Client: My target is a phage tail fiber protein from Bosea sp. Root670: MANLTSYARKKLGDHLVGHAAWTMPSPVYLALFTADPGLSGSFAAEVAGGDYARVNISAALSDADPTSGLIVNSTIITFPTPSASWGVVSHVGLCDAAAAGNLLTRQPLSVARLISSGDPFMLLEGQIQFSFA

My starting binder is an antibody Fv, numbered sequentially along each chain: VH: EVQLQESGPSLVKPSQTLSLTCSVTGDSVTRFKWSWIRKFPGNKLEYMGYIVSRRGNDYHPSLKSRISITRDTSKNQYYLQLNSVTTEDTATYYCARSYNGYWGQGTSVTVSS VL: DIVLTQSPATLSVTPGDSVSLSCRASQSVYFALHWYQQKSHESPRLLIKYADQLMSGIPSRFSGSGSGTDFTLSINSVETEDFGMYFCQQNLQPPSTFGGGTKLEIK

Folding the sequences together gives this model.
Amino acid sequence: MANLTSYARKKLGDHLVGHAAWTMPSPVYLALFTADPGLSGSFAAEVAGGDYARVNISAALSDADPTSGLIVNSTIITFPTPSASWGVVSHVGLCDAAAAGNLLTRQPLSVARLISSGDPFMLLEGQIQFSFA
Amino acid sequence: EVQLQESGPSLVKPSQTLSLTCSVTGDSVTRFKWSWIRKFPGNKLEYMGYIVSRRGNDYHPSLKSRISITRDTSKNQYYLQLNSVTTEDTATYYCARSYNGYWGQGTSVTVSS
Amino acid sequence: DIVLTQSPATLSVTPGDSVSLSCRASQSVYFALHWYQQKSHESPRLLIKYADQLMSGIPSRFSGSGSGTDFTLSINSVETEDFGMYFCQQNLQPPSTFGGGTKLEIK
Repeated sequence: MANLTSYARKKLGDHLVGHAAWTMPSPVYLALFTADPGLSGSFAAEVAGGDYARVNISAALSDADPTSGLIVNSTIITFPTPSASWGVVSHVGLCDAAAAGNLLTRQPLSVARLISSGDPFMLLEGQIQFSFA
Repeated sequence: EVQLQESGPSLVKPSQTLSLTCSVTGDSVTRFKWSWIRKFPGNKLEYMGYIVSRRGNDYHPSLKSRISITRDTSKNQYYLQLNSVTTEDTATYYCARSYNGYWGQGTSVTVSS
Repeated sequence: DIVLTQSPATLSVTPGDSVSLSCRASQSVYFALHWYQQKSHESPRLLIKYADQLMSGIPSRFSGSGSGTDFTLSINSVETEDFGMYFCQQNLQPPSTFGGGTKLEIK
């Protein structure tokens, strides 16, 4: 359950033990952060302004591998072109809504990246993975 | 080693449905992106579409009304259906895992009455 | 759709020559440009992914360069096994598209 937020841990836990059903998030979105959103799933460090928007990645994600449970992005994920600096993006997270909503998972980028005006930000095939061990 | 093999008819009559199967060994069709690509006479390649997941299909806009790409994870196969074919659908059809460039051998399909 | 224009359409060379094949995109594809080789009666073979990443098992005489709209595949000292068709492909924006190809043939 690494990378899951408190919200996702509770929803998944209650569902797995048969106490409360959890409705599948659909669609799911990828959000960018300038700091770790933490276990609480805070949006305080989410990128804002500069034409930033979360990206619907539901169609980009593989199904879970039947043995390892691994999920990867099997298509390139491209964010809108920034019209102003988005700052140094260090983390990404999976959300259940295009705005607001709940953060489900968070993870660091392998290398934090300064995203300047006019610099497209994209994640190549395989660069985002979800595993639940 | 990942291997892909196309199978299906080599001759289809106009207005019928072309159905092809891609058999995959060395990987699971639940992983990555699984594509159908065709090569027309004259060496023109067209990316027809792909399947990524239960929620992830995409099709070339010109084919969207008559194409379907599906999979059967228990058989580790994925499929192409192309409805209402015409002679313009005559091509060599390839299945492919675009990530790392694994392609089948290709199967030649002629559409003619 | 993003159009990929390959030039020249045909390139006639003698083994040992060094050559460059061009692919130009109608709009930026950043680094999402890939090169394939297809010999007669064979399936396409991925040579280079993401503009300049040489695939395992591909001879080092092949190299790729470029970003944005202008891309080049270079073959240093062409060998007889290199003759055939070369295609570029972009996978940044659906639908994924291919160039019209460059035929590399013996002079």

How does it sit?

Consultant: Mostly against target loops. CDR-H1 and CDR-H2 run along L61 to P66 and S74 to T75. VH K33 forms a salt bridge with target E125, and framework VH R71 with D63. VL covers a hydrophobic patch of I76, P120, M122 and L124. All the structures and binding changes here are computed, not measured.

Client: VL A32 in CDR-L1 only grazes target I76, and VL P94 in CDR-L3 makes no steady contact. Do A32->L and P94->W together reduce binding?

Consultant: No, they increase predicted binding, and this variant becomes the parent sequence. L32 rests against I76 and M122, while W94 finds no lasting contact. Leucine probably fills out the hydrophobic patch, though neither swap is tried alone.

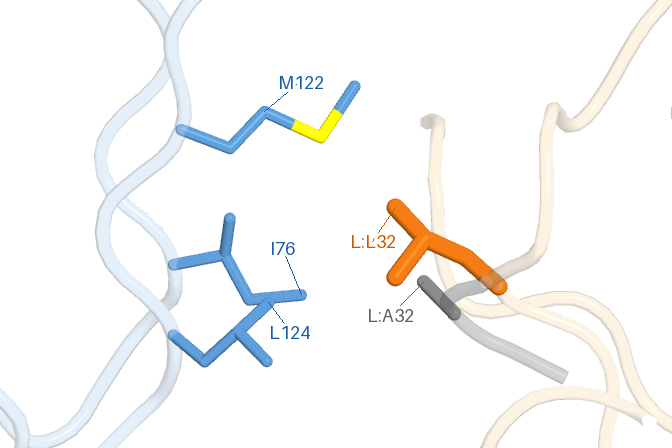
VL A32->L near target I76, M122 and L124, with the old side chain gray, the new one orange and the target blue. Dashes in these pictures mark polar contacts in a single prediction; the text follows the consensus of the predictions, so the two can differ.

Client: VH K33 pairs with target E125, and VH Y50 in CDR-H2 leans on T75. Imagine K33->R with Y50->R. How would affinity compare?

Consultant: Predicted affinity is far lower, with no reliable placement on the target. Arginine keeps lysine's charge, but two bulky cations may be hard to accommodate here.

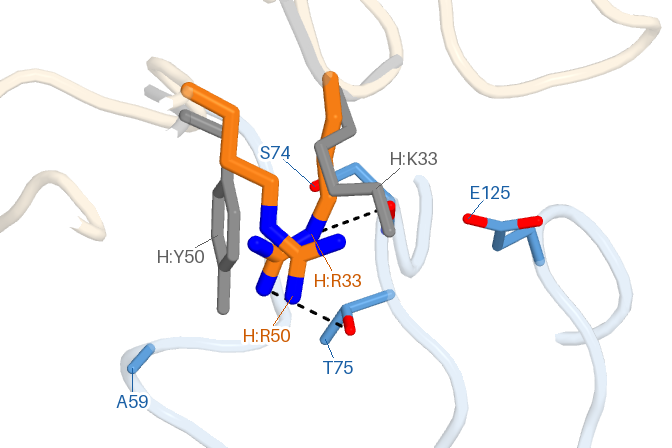
VH K33->R and Y50->R with target A59, S74, T75 and E125.

Client: VH T30 in CDR-H1 touches target P66. Does T30->S impair binding when paired with Y50->Q, at that VH tyrosine beside T75?

Consultant: Yes, predicted binding is badly impaired, and the binding position becomes uncertain. Losing a methyl group and an aromatic ring may remove useful packing, but I can't divide the blame.

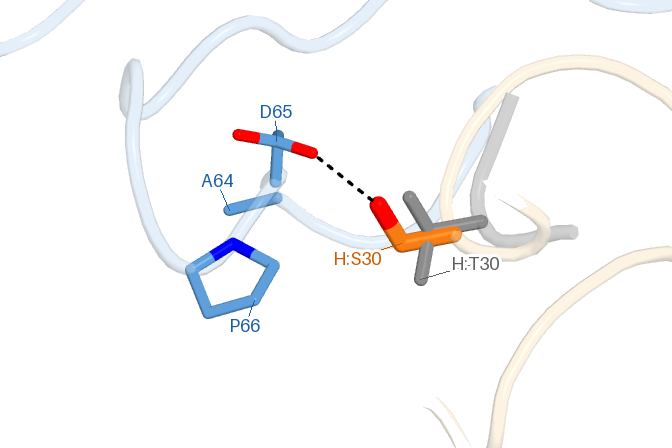
VH T30->S beside target A64, D65 and P66.

Client: In CDR-L1, VL F31 contacts target L124, and L32 contacts I76 and M122. Do F31->R and L32->D reduce binding?

Consultant: Yes, sharply in the prediction, which yields no convincing complex. Burying charges against those oily side chains is probably costly.

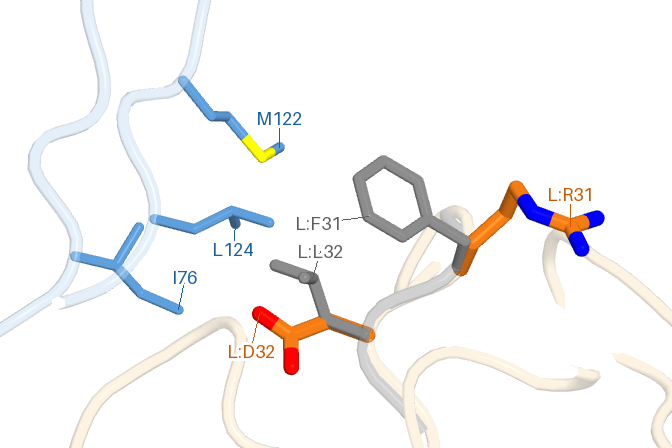
VL F31->R and L32->D, overlaid on the parent's pose, with target I76, M122 and L124.

Client: Suppose we combine VH K33->R, at the E125 salt bridge, with VL Y50->W, where CDR-L2 meets target L124. How would affinity compare?

Consultant: Expected affinity is much lower, again without a dependable pose. Both side chains grow, so crowding is plausible, but there are no contacts to confirm it.

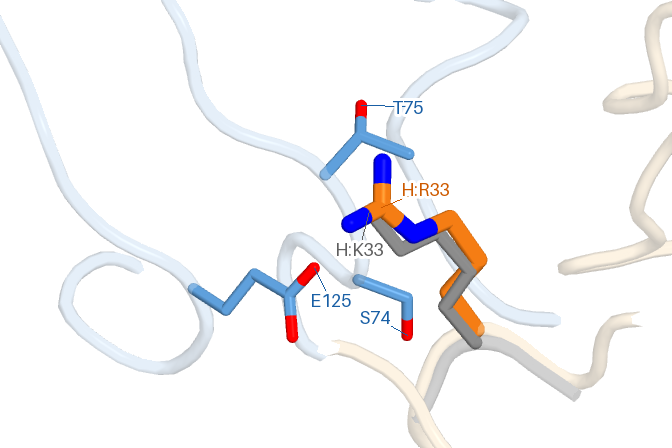
VH K33->R with target S74, T75 and E125.

Client: VH R31 in CDR-H1 now just brushes target D65 and S74, and VL N91 in CDR-L3 brushes I76 and E125. Do R31->L and N91->V impair binding?

Consultant: No, they improve modelled binding, and both join the parent sequence. VH L31 nestles against D65, L70 and V72, while VL V91 only skims I76. VH S28 gains a hydrogen bond to D65, and VH T30 gains contact with D63 and D65. Leucine may suit the hydrophobic L70 and V72 and help seat the loop, although valine could contribute too.

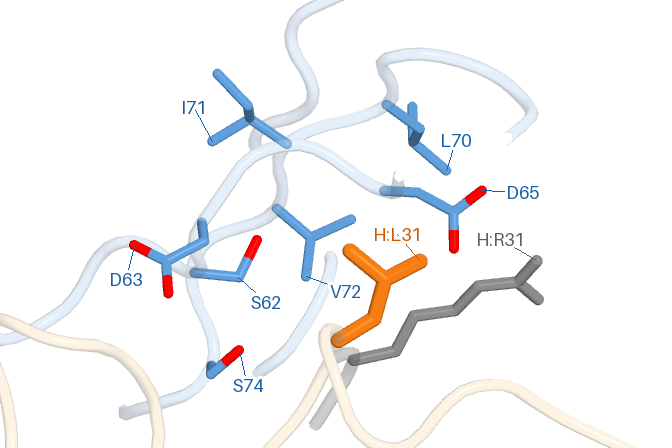
VH R31->L among target S62, D63, D65, L70, V72 and S74.

Client: VH V52 in CDR-H2 sits against target S74. Does V52->L reduce binding?

Consultant: Yes, predicted binding falls. Leucine reaches A60, L61 and S62 as well as S74, but VH L31 and F32 lose V72, and the backbone hydrogen bond to S74 shifts from F32 to L31. The extra bulk seems to push CDR-H1 out of place.

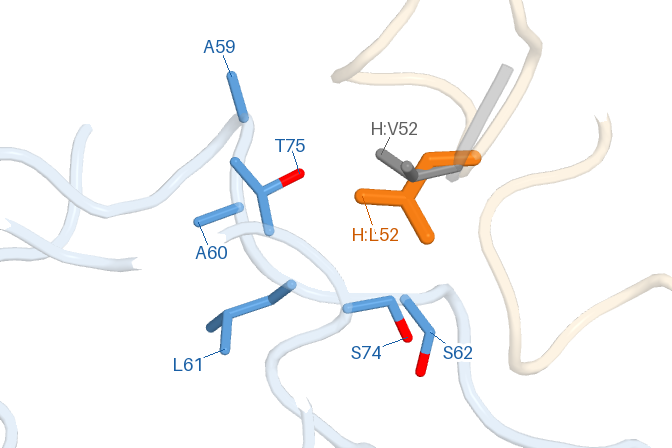
VH V52->L with target A59 to S62, S74 and T75.

Client: VH F32 touches target V72 and bonds to S74 through its backbone. Picture F32->L together with VL Y50->W, next to L124. How would affinity compare?

Consultant: It is predicted to be lower. The backbone bond survives and tryptophan still meets L124, but VH positions 31 and 32 both lose V72, and VH S98 in CDR-H3 loses a hydrogen bond to E125. The phenyl ring may help brace CDR-H1, though tryptophan could share responsibility.

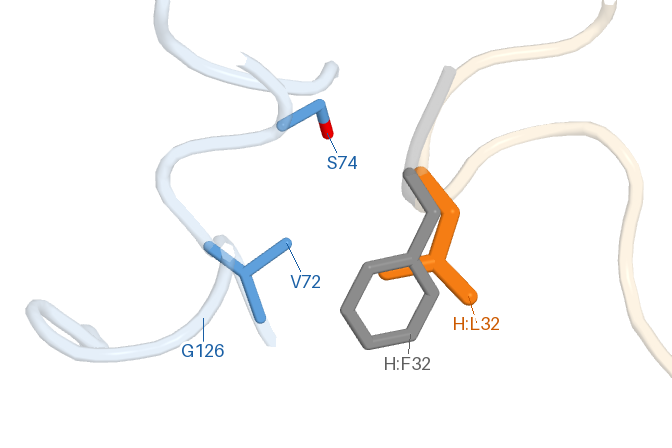
VH F32->L with target V72, S74 and G126.

Client: Does VH K33->H alone, replacing the salt bridge partner of target E125, impair binding?

Consultant: Yes, computed binding weakens. Histidine hydrogen-bonds to E125 and the S74 backbone and touches T75, but the salt bridge is gone. VH F32 also loses V72, and VH Y99 stops leaning on E125. A mostly neutral ring apparently cannot replace lysine's charge and reach.

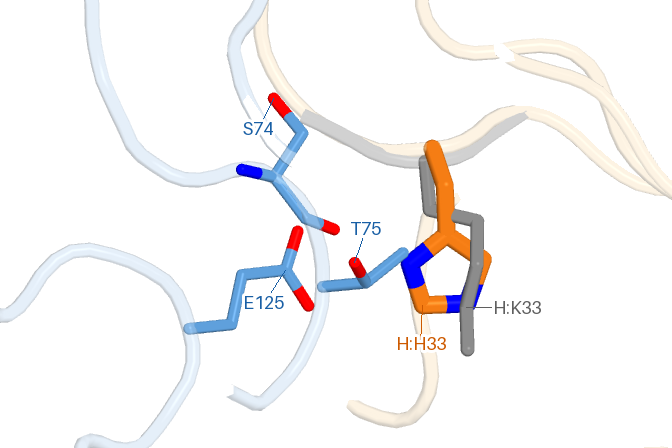
VH K33->H with target S74, T75 and E125.

Client: VH L31 lies against target D65, L70 and V72, and VL Y50 against L124. Do L31->K and Y50->F reduce binding?

Consultant: Yes, the predicted drop is large. Phenylalanine keeps L124, but lysine retains only D65, and VH S28 and T30 lose their hold on the aspartates. A charged tip probably suits L70 and V72 poorly, though the missing tyrosine hydroxyl might also matter.

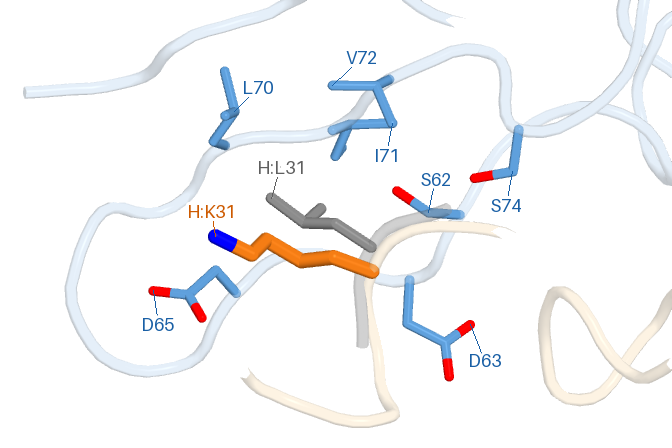
VH L31->K among target S62, D63, D65, L70, V72 and S74.

Client: Imagine VH L31->Y at that same spot, plus VL V91->Y, where valine skims target I76. How would affinity compare?

Consultant: It is far lower in the prediction, despite new contacts. VH Y31 keeps leucine's partners and hydrogen-bonds to D65, S68 and the L70 backbone. VL Y91 presses on I76 and bonds to E125. However, VH S28 loses D65, and T30 loses D65 and P66, so the large rings may displace CDR-H1.

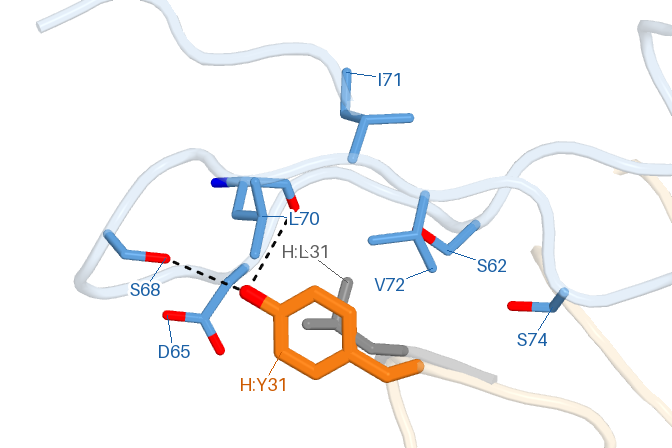
VH L31->Y with target S62, D65, S68, L70, V72 and S74.

Client: Do VH K33->A, at the E125 bridge, and VL L32->A, against target I76 and M122, impair binding?

Consultant: Yes, severely by prediction, and no trustworthy arrangement emerges. The starting design docks with alanine at VL 32, so I suspect the missing charge more, although lost packing could add to it.

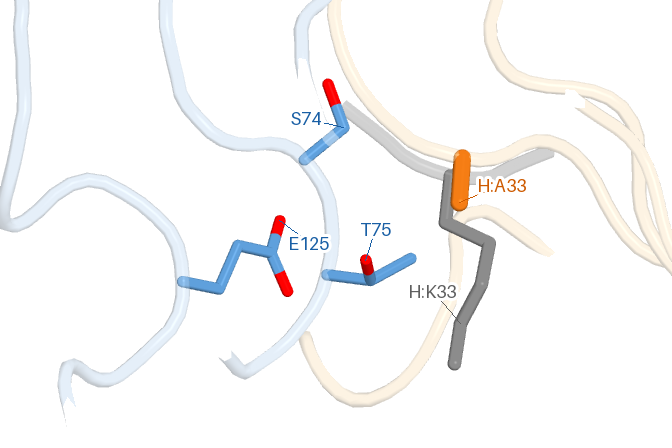
VH K33->A with target S74, T75 and E125.

Client: VH L31 contacts target D65, L70 and V72, and VH K33 holds E125. Do L31->R and K33->I reduce binding?

Consultant: Yes, expected binding drops steeply, leaving the pose unresolved. Isoleucine cannot pair with glutamate, and arginine probably gives up leucine's snug fit.

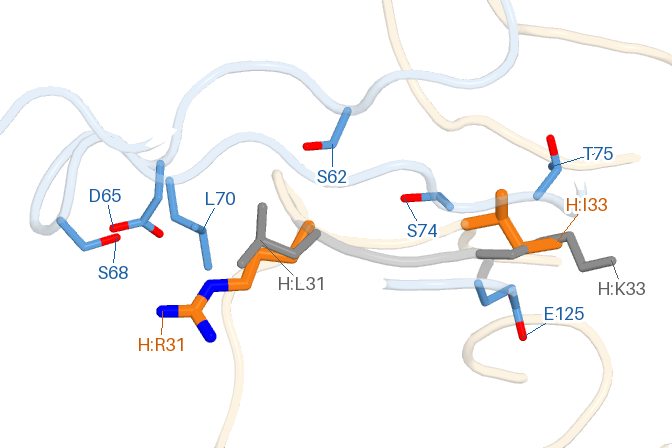
VH L31->R and K33->I with target S62, D65, L70, S74, T75 and E125.

Client: Suppose VH L31->R, beside target D65, L70 and V72, comes instead with VL V91->I, at the light touch on I76. How would affinity compare?

Consultant: Predicted affinity is lower. Isoleucine meets I76 more firmly, but arginine only glances off S62, D65, L70 and S74. VH T30 loses D63 and D65, and VH S98 loses its bond to E125. This again suggests leucine fits better, without isolating it.

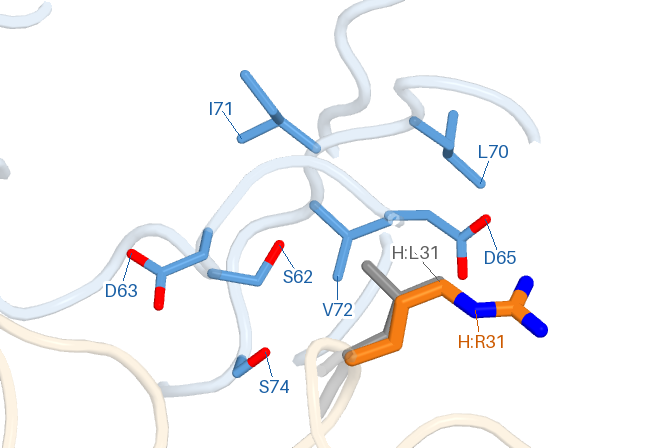
VH L31->R among target S62, D63, D65, L70, V72 and S74.

Client: VL L92 in CDR-L3 hardly reaches target M122. Does L92->Y impair binding?

Consultant: No, predicted binding improves, and the swap enters the parent sequence. Tyrosine settles against M122, probably because its broad ring makes a good surface for methionine's sulfur-bearing side chain.

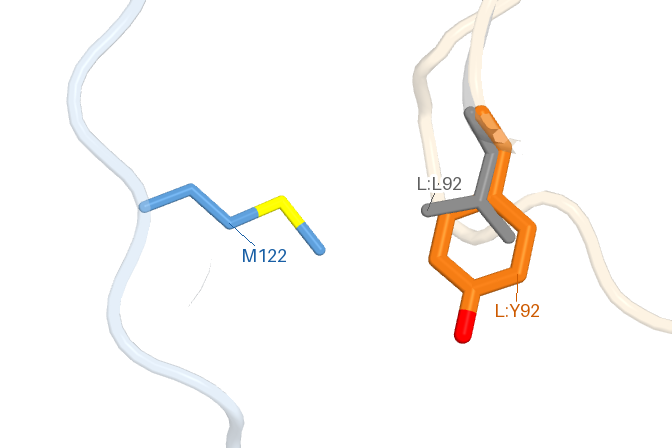
VL L92->Y beside target M122.

Client: Which design is best overall?

Consultant: That one, with VH R31->L and VL A32->L, N91->V, L92->Y and P94->W. Its interface is confidently modelled, and its predicted binding is far better than the start's.

Its sequence is: VH: EVQLQESGPSLVKPSQTLSLTCSVTGDSVTLFKWSWIRKFPGNKLEYMGYIVSRRGNDYHPSLKSRISITRDTSKNQYYLQLNSVTTEDTATYYCARSYNGYWGQGTSVTVSS VL: DIVLTQSPATLSVTPGDSVSLSCRASQSVYFLLHWYQQKSHESPRLLIKYADQLMSGIPSRFSGSGSGTDFTLSINSVETEDFGMYFCQQVYQWPSTFGGGTKLEIK

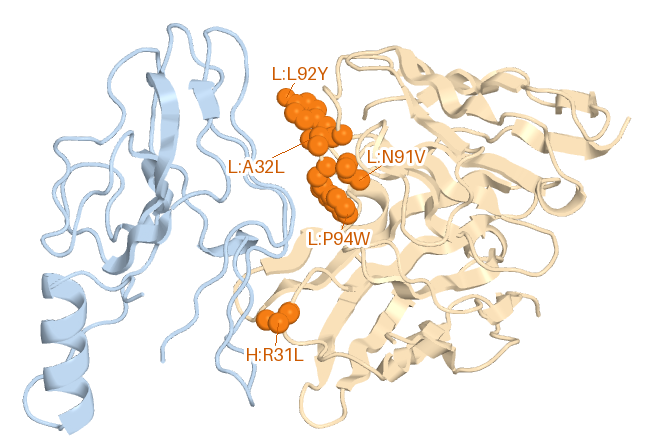
The final complex, with the target pale blue, the binder pale orange and the changed side chains as orange spheres.

Client: So what does this target want from a binder?

Consultant: The predictions favor hydrophobic and aromatic side chains over target I76, P120, M122 and L124, supplied by VL Y30, F31, L32, Y50 and Y92. They favor a midsized hydrophobic residue at VH 31 for L70 and V72, with VH F32 beside it and a compact valine at VH 52 against S74.

For the target's acids, they favor lysine at VH 33 facing E125, supported by VH S98 and Y99, arginines at VH 54 and 71 for D63, and VH S28 and T30 close to D65. Every variant replacing that lysine has weaker predicted binding, even with arginine, though only histidine is tried alone.

They discourage charges against the hydrophobic patches and bulk that shifts CDR-H1. Extra contacts at one position can come at the expense of those that hold the loop in place.